Nanobody variants against a mycobacterial ABC transporter protein

Target, an ABC transporter family protein from Mycobacteriaceae (possibly one domain): MGGNDVRRYDLEDLWTVMGLVPQRGYLFSGTVESNLRYGKADATEDEMWAALEVAQAAGFVRQHAAGLQMPVSQGGINFSGGQRQRIAIARAVIRRPGIYLFDDAFSALDVRTDARLRAALREVAADATLIVVAQRISTVADADQIVVLEDGRVTATGTHAELTRRCGTYREICDSQAVFA

Starting nanobody: QVQLQESGGGLVQAGGSLRLSCAASERTSLLDAMGWFRQGPGKEREFAAAINLSSGSTYYADSVKGRFTISRDNDKNTVYLQMNSLKPDDTAVYYCAANLKFRRRGLDDPSGYNYWGQGTQVTVSS

Backbone model:
């Protein structure tokens, strides 16, 4: 059993274990249900509601008379940016990926909704890898490891506490965002 | 913030029975399964039984299969472990555990459980 066998994963297998949430989530015309089923075609109604709850979207979907059949216009333009983003996050969650990639995916959410979503996600994705690209320190301060990039290069890694002690660039970002207190 | 409360532990003679209960302080739509783990003296915590709260599907460790039965209360956030034909080797602290939906760990893996009870002692005398 050489180590090279493990490194020859089919790229399609890698895609099946990943969930990508871009900065601007895109929804397809149809319904909330049909958009969630792009994440998992055989999703149960229970799973769809649970994914919406994690993403903090269950409230506004339930409030609509059609529920999961709530119509979605092309591109999701009938939703606010934050609502659209939360449905896109639910679509990623319902897939139950081993690796989540959030590419500045929380910036459209208000602070309270963002905090609740990330808390719920941390609990349900505790045995998955979460990779979060963000500009706000508050988004990443609780991460197991933070990677500081400057001009496309890694200049430091560590926890929030470690980086505030030993990384001047990280400290400057914290100061500019008033995160130390 | 689900709190789990066990009850029903105690001392029993070999061959006897006990019924453990575990109540969750609330049932959120995110709860997926509840189960029981046990830790004997000087041993690692090991899986005993679990039940999926939606489907009712049950899972047992080989060491308890046929002697233990896990069940749930459909209207309450409570699961039960009926333990029959108890043996001295069943002596352990029994922990209730609950997980959330979308976890990727098996039901027999303690690292896959989000919430844990304080444990209840079961002692089987010879």
């Amino acid at each position: 059993m050489g180590g090279n066998d493990v490194r020859r994963y089919d790229l399609e297998d890698l895609w099946t274990v990943m969930g990508l949430v871009p900065q601007r989530g895109y929804l397809f015309s149809g319904t909330v249900e049909s958009n969630l089923r792009y994440g998992k075609a055989d999703a149960t109604e229970d799973e769809m509601w649970a994914a919406l709850e994690v993403a903090q979207a269950a409230g506004f979907v339930r409030q609509h008379a059609a529920g999961l059949q709530m119509p979605v216009s092309q591109g999701g333009i009938n939703f606010s940016g934050g609502q659209r983003q939360r449905i896109a996050i639910a679509r990623a969650v319902i897939r139950r990926p081993g690796i989540y990639l959030f590419d500045d995916a929380f910036s459209a959410l208000d602070v309270r909704t963002d905090a609740r979503l990330r808390a719920a996600l941390r609990e349900v994705a505790a045995d998955a890898t979460l990779i979060v690209v963000a500009q706000r320190i508050s988004t990443v301060a609780d991460a197991d490891q933070i990677v500081v990039l400057e001009d496309g290069r890694v200049t430091a890694t560590g926890t929030h506490a470690e980086l505030t002690r030993r990384c001047g660039t990280y400290r400057e970002i914290c100061d500019s965002q008033a995160v130390f207190a | 913030q689900v709190q789990l409360q066990e009850s029903g532990g105690g001392l029993v003679q070999a061959g006897g029975s006990l019924r453990l209960s575990c109540a969750a302080s609330e049932r959120t739509s995110l709860l997926d399964a509840m189960g029981w783990f046990r830790q004997g003296p000087g041993k690692e915590r090991e899986f005993a039984a679990a039940i999926n709260l939606s489907s009712g599907s049950t899972y047992y460790a080989d060491s308890v299969k046929g002697r233990f039965t896990i069940s749930r209360d459909n209207d309450k956030n409570t699961v039960y472990l009926q333990m029959n034909s108890l043996k001295p080797d069943d002596t352990a602290v029994y922990y209730c555990a609950a997980n959330l939906k979308f976890r990727r760990r098996g039901l027999d893996d303690p690292s896959g459980y989000n919430y844990w009870g304080q444990g209840t002692q079961v002692t089987v005398s010879s």

The site combined a hydrophobic helical patch (target A50, A51, V54, V93, I94, V124), acidic residues around it (D46, E47, E53, E123), and loops carrying R96, P97, D127 and A128. The nanobody bound mainly through CDR3 in the model. All structures and outcomes here were predicted, and none was measured.

Numbering is sequential along each chain. Every change was made in the nanobody, on the best design so far (the template), and the contact partners named are target residues.

Variant 1. R104P replaced a CDR3 arginine that lay against R96 and D127, hydrogen bonding to the R96 backbone and, through its own backbone, to D127. The variant was a far poorer predicted binder, with no reliable pose. Proline lacks a backbone NH and restricts loop shape, which may have disrupted these bonds.

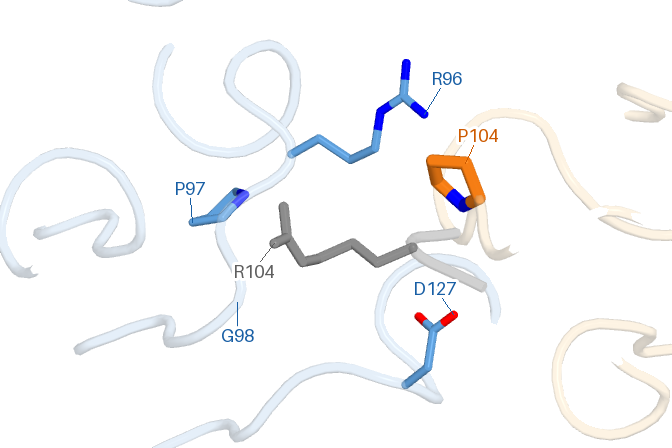
R104P overlaid on the template's pose near target R96 and D127, with the old side chain gray, the new one orange and target residues blue. Only one of the repeated predictions is pictured each time, with dashes for its possible hydrogen bonds; the text counts only contacts that most of the models share.

Variant 2. L100F/F102Y/R103Q altered three CDR3 residues. L100 had touched E123 and V124, F102 had covered the hydrophobic patch, and R103 had met V124 and formed a salt bridge with D127. This ranked far worse and could not be placed confidently. A hydroxyl in the nonpolar patch or the lost charge pair could be responsible.

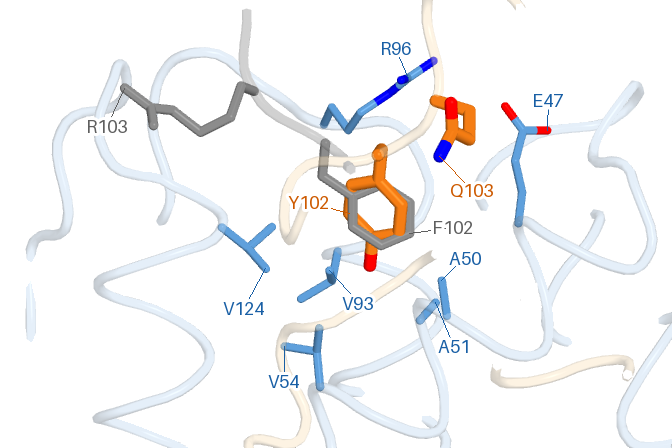
F102Y and R103Q near target A50, V54, V93 and V124.

Variant 3. L30I/D32N/R104P combined the proline with two CDR1 changes. L30 had rested on A50, E53 and V54, while D32 had no steady contact. A much weaker binder was expected, and its placement was uncertain. The proline had already been costly alone and may account for this.

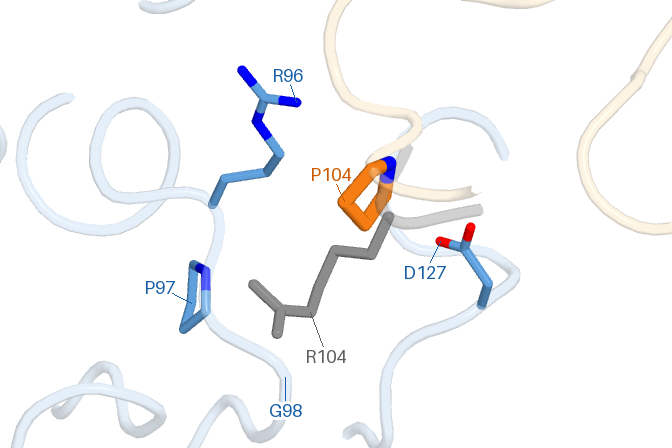
R104P on the template's pose, beside target R96, P97 and D127.

Variant 4. R104L put leucine in place of the arginine beside R96 and D127. It ranked much worse, without a dependable pose. Leucine cannot make arginine's side-chain hydrogen bond, which may have mattered in this template.

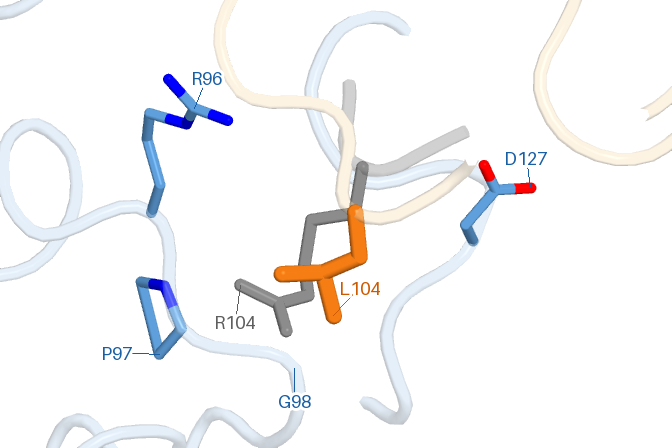
R104L near target R96, P97 and D127.

Variant 5. N52E/K101Y/R104L paired that leucine with changes at N52 in CDR2, which had no steady contact, and K101, which touched A50. The result was a better predicted binder and became the template. Y101 lay against E47 and A50. L104 packed against R96, D127 and A128 and kept the backbone bond to D127, while E52 made no lasting contact. R103 gained a backbone bond to R96, and S54 now packed against D46. Given variant 4, leucine apparently depended on one or both accompanying changes, perhaps the broader surface of tyrosine.

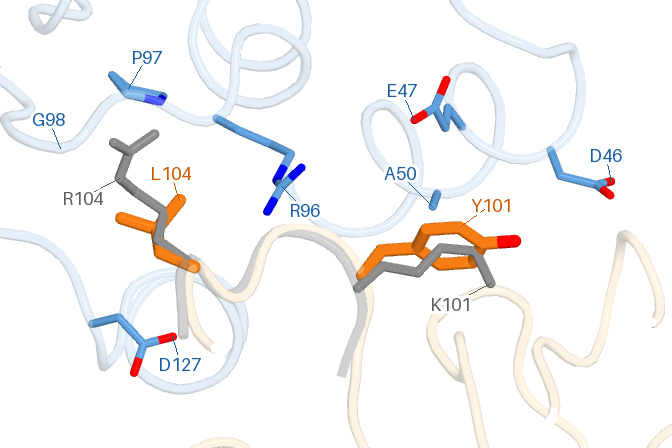
R104L and K101Y near target E47, A50, R96 and D127.

Variant 6. S54E/R103W/N114R changed the CDR2 serine hydrogen bonded to D46, the arginine paired with D127, and the asparagine bonded to the E123 backbone. Predicted binding was far weaker, and no pose was convincing. Glutamate may have repelled D46, and tryptophan could not supply the salt bridge.

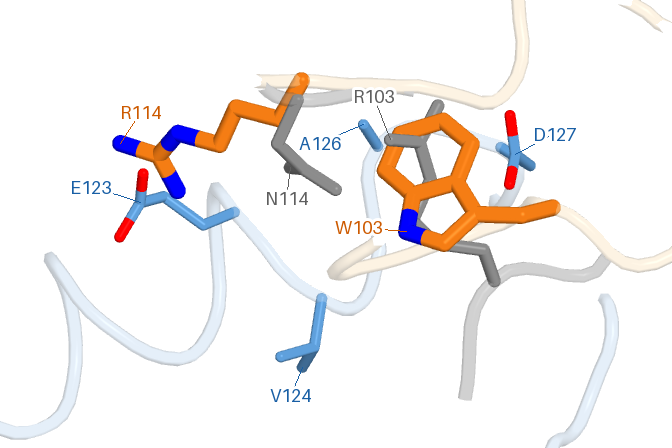
R103W and N114R on the template's pose, near target E123, V124 and D127.

Variant 7. F102W enlarged the ring that contacted the hydrophobic patch and R96. This single change made a much poorer predicted binder with no clear placement. The indole was probably too large or wrongly shaped for the space phenylalanine occupied.

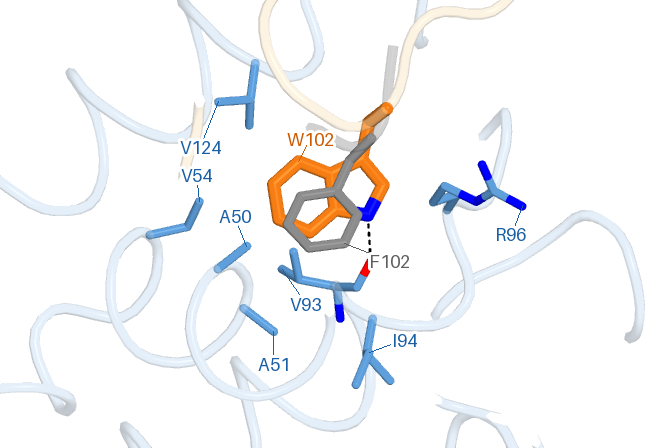
F102W among target A50, V54, V93, I94 and V124.

Variant 8. S54R/F102Y/Y115H changed the serine at D46, the ring in the patch, and a tyrosine hydrogen bonded to E123. The variant ranked far worse, and its pose was unreliable. F102Y, shared with variant 2, was a plausible cause but was never tested alone.

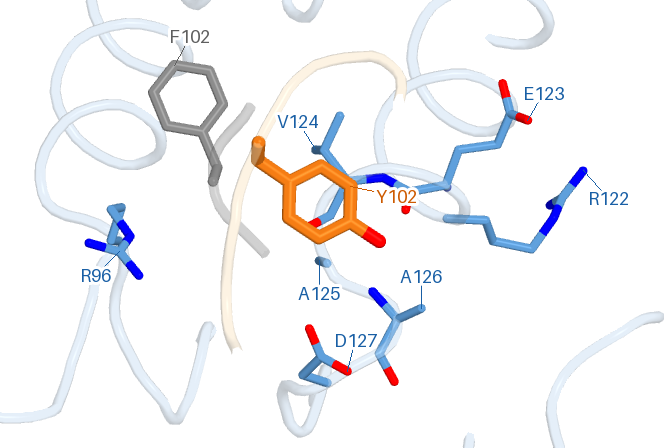
F102Y on the template's pose, with target R96, E123, V124 and D127.

Variant 9. L30Y/R103I/R105Y replaced the leucine on A50 and E53 and both arginines that formed salt bridges with D127. It was expected to be a much weaker binder and had no trustworthy pose. Leaving D127 without either charged partner may explain this, as might the added bulk at 30.

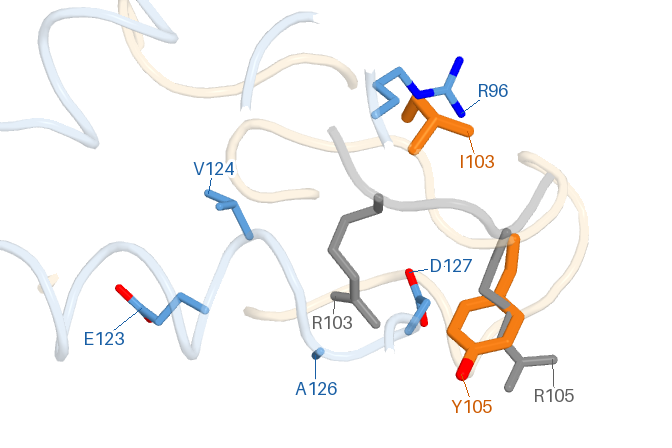
R103I and R105Y on the template's pose, near target V124 and D127.

Variant 10. L30I swapped the leucine against A50 and E53 for its isomer. The ranking was far worse, with no confident placement. Branching nearer the backbone might have shifted CDR1, but the contacts did not explain so large an effect.

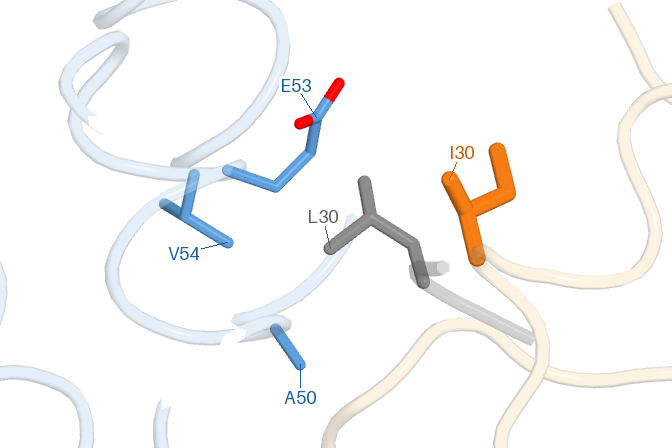
L30I on the template's pose, beside target A50, E53 and V54.

Variant 11. Y101W/F102L/S111G changed the tyrosine on E47 and A50, the phenylalanine in the patch, and a serine that grazed D127. A far poorer predicted binder resulted, with its position unresolved. Leucine may have underfilled the patch, though the other changes could have contributed.

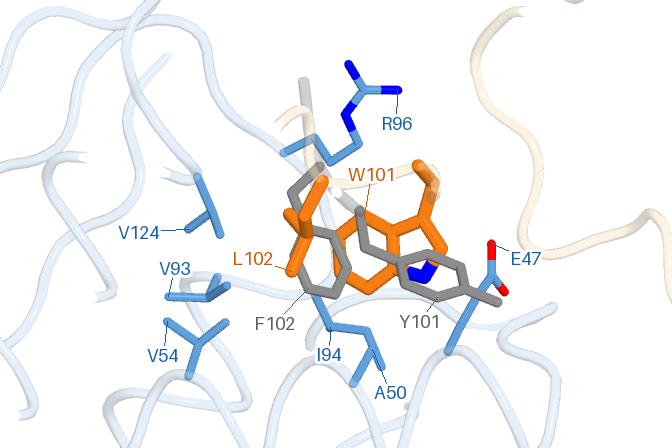
F102L and Y101W near target E47, A50, V54 and V93.

Variant 12. S54A/R105G/Y115K removed side chains that bonded to D46, D127 and E123, respectively. This ranked much worse and gave no dependable pose. Losing several polar contacts together, or loosening CDR3 with glycine, could account for it.

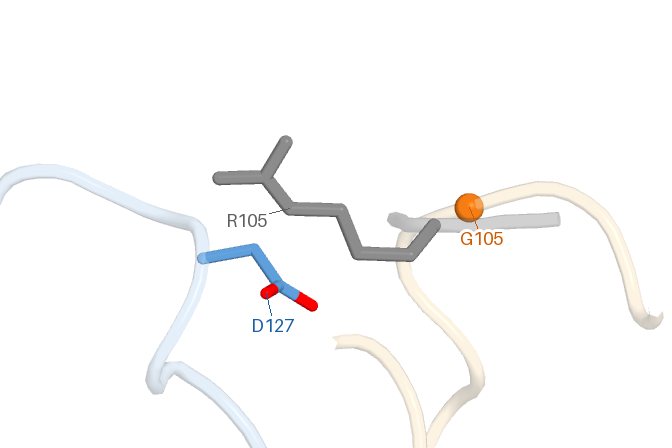
R105G on the template's pose, next to target D127.

Variant 13. S29Y/F102L/Y115H altered a CDR1 serine that brushed W49, A50 and E53, the ring in the patch, and the tyrosine bonded to E123. The variant was expected to be a far weaker binder and could not be placed reliably. As in variant 11, the smaller residue at 102 was a likely but unproven cause.

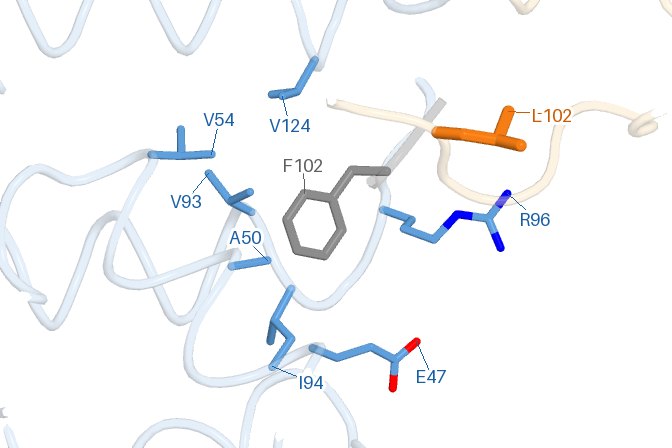
F102L on the template's pose, among target A50, V54, V93 and V124.

Variant 14. N99K changed a CDR3 residue with no steady target contact. It ranked better and was carried forward as the template. K99 made no steady contact either, so the contacts offered no explanation. Added positive charge near an acidic site, or an effect on loop shape, may have helped.

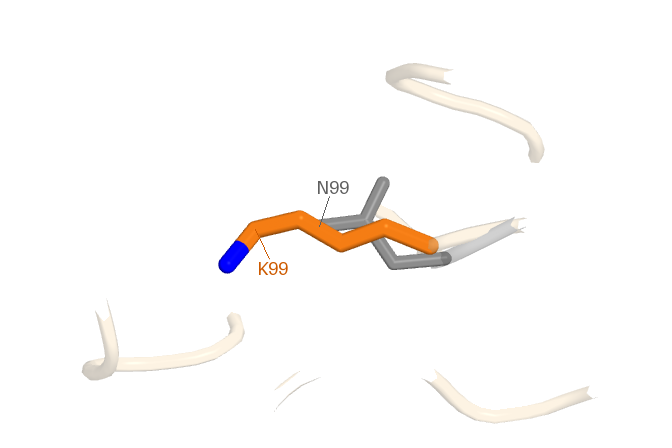
N99K, with no target residue close enough to be drawn.

Variant 15. S29T/L100F/Y115H changed the serine that skimmed A50 and E53, the leucine on E123 and V124, and the tyrosine bonded to E123. This was a better predicted binder and became the template. T29 lightly touched A50, E53 and R62, and F100 lay against E123. H115 only grazed E123, but N114 gained another hydrogen bond to it, perhaps compensating. No one change could be credited. The tolerance of L100F and Y115H here cast further suspicion on position 102 in variants 2, 8 and 13.

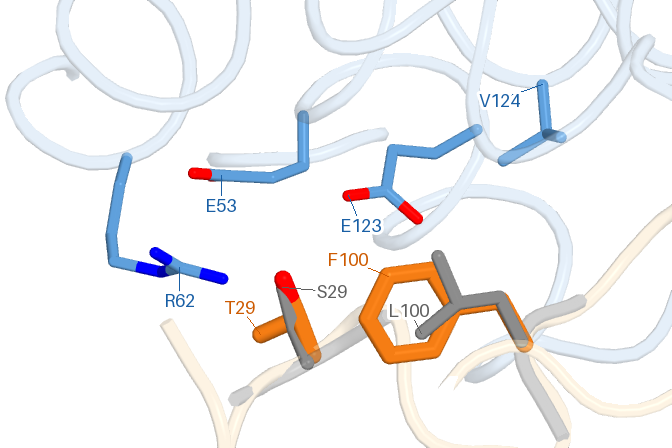
S29T and L100F near target E53, R62, E123 and V124.

Variant 16. L30V/Y101R/L104T replaced the leucine on A50 and E53, the tyrosine on D46, E47 and A50, and the leucine on R96, P97, D127 and A128. It ranked far worse, and the template was kept. V30 retained both contacts, but R101 touched only A50. T104 kept the backbone bond and added a hydrogen bond to D127, yet lost leucine's packing, and H115 bonded to E123. The new bonds probably did not make up for the packing lost at 101 and 104.

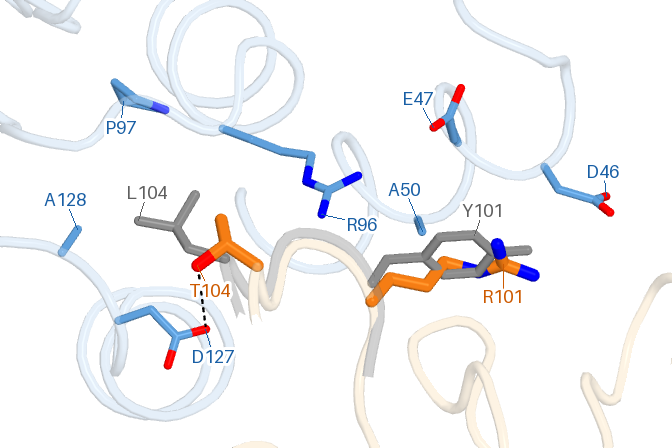
L104T and Y101R near target E47, A50, R96 and D127.

The best design was variant 15, carrying S29T/N52E/N99K/L100F/K101Y/R104L/Y115H. It was a far better predicted binder than the start, with a confidently modelled interface.

Final nanobody: QVQLQESGGGLVQAGGSLRLSCAASERTTLLDAMGWFRQGPGKEREFAAAIELSSGSTYYADSVKGRFTISRDNDKNTVYLQMNSLKPDDTAVYYCAAKFYFRLRGLDDPSGYNHWGQGTQVTVSS

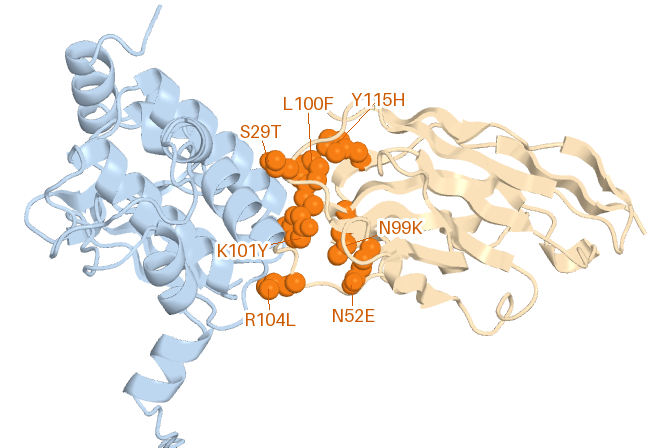
The final complex, with the target pale blue, the nanobody pale orange and side chains that differ from the start as orange spheres.

Against this target, the predictions favored an interface carried by nanobody residues 100 to 105. F102 filled the hydrophobic patch, and every variant with tryptophan, tyrosine or leucine there ranked far worse. Beside it, they favored packing from Y101 on the D46–A50 stretch and from L104 on the loops, although L104 helped, if at all, only in combination. R103 and R105 supplied positive charge to D127, and variants lacking either fared badly, though always with other changes present.

At the edges, the predictions favored leucine at 30, a small hydrogen-bonding serine at 54 facing D46, N114 and F100 at E123, and lysine at 99 despite its lack of direct contact. They argued against proline at 104, isoleucine at 30, reshaping the ring at 102, and trading broad packing for extra polar contacts.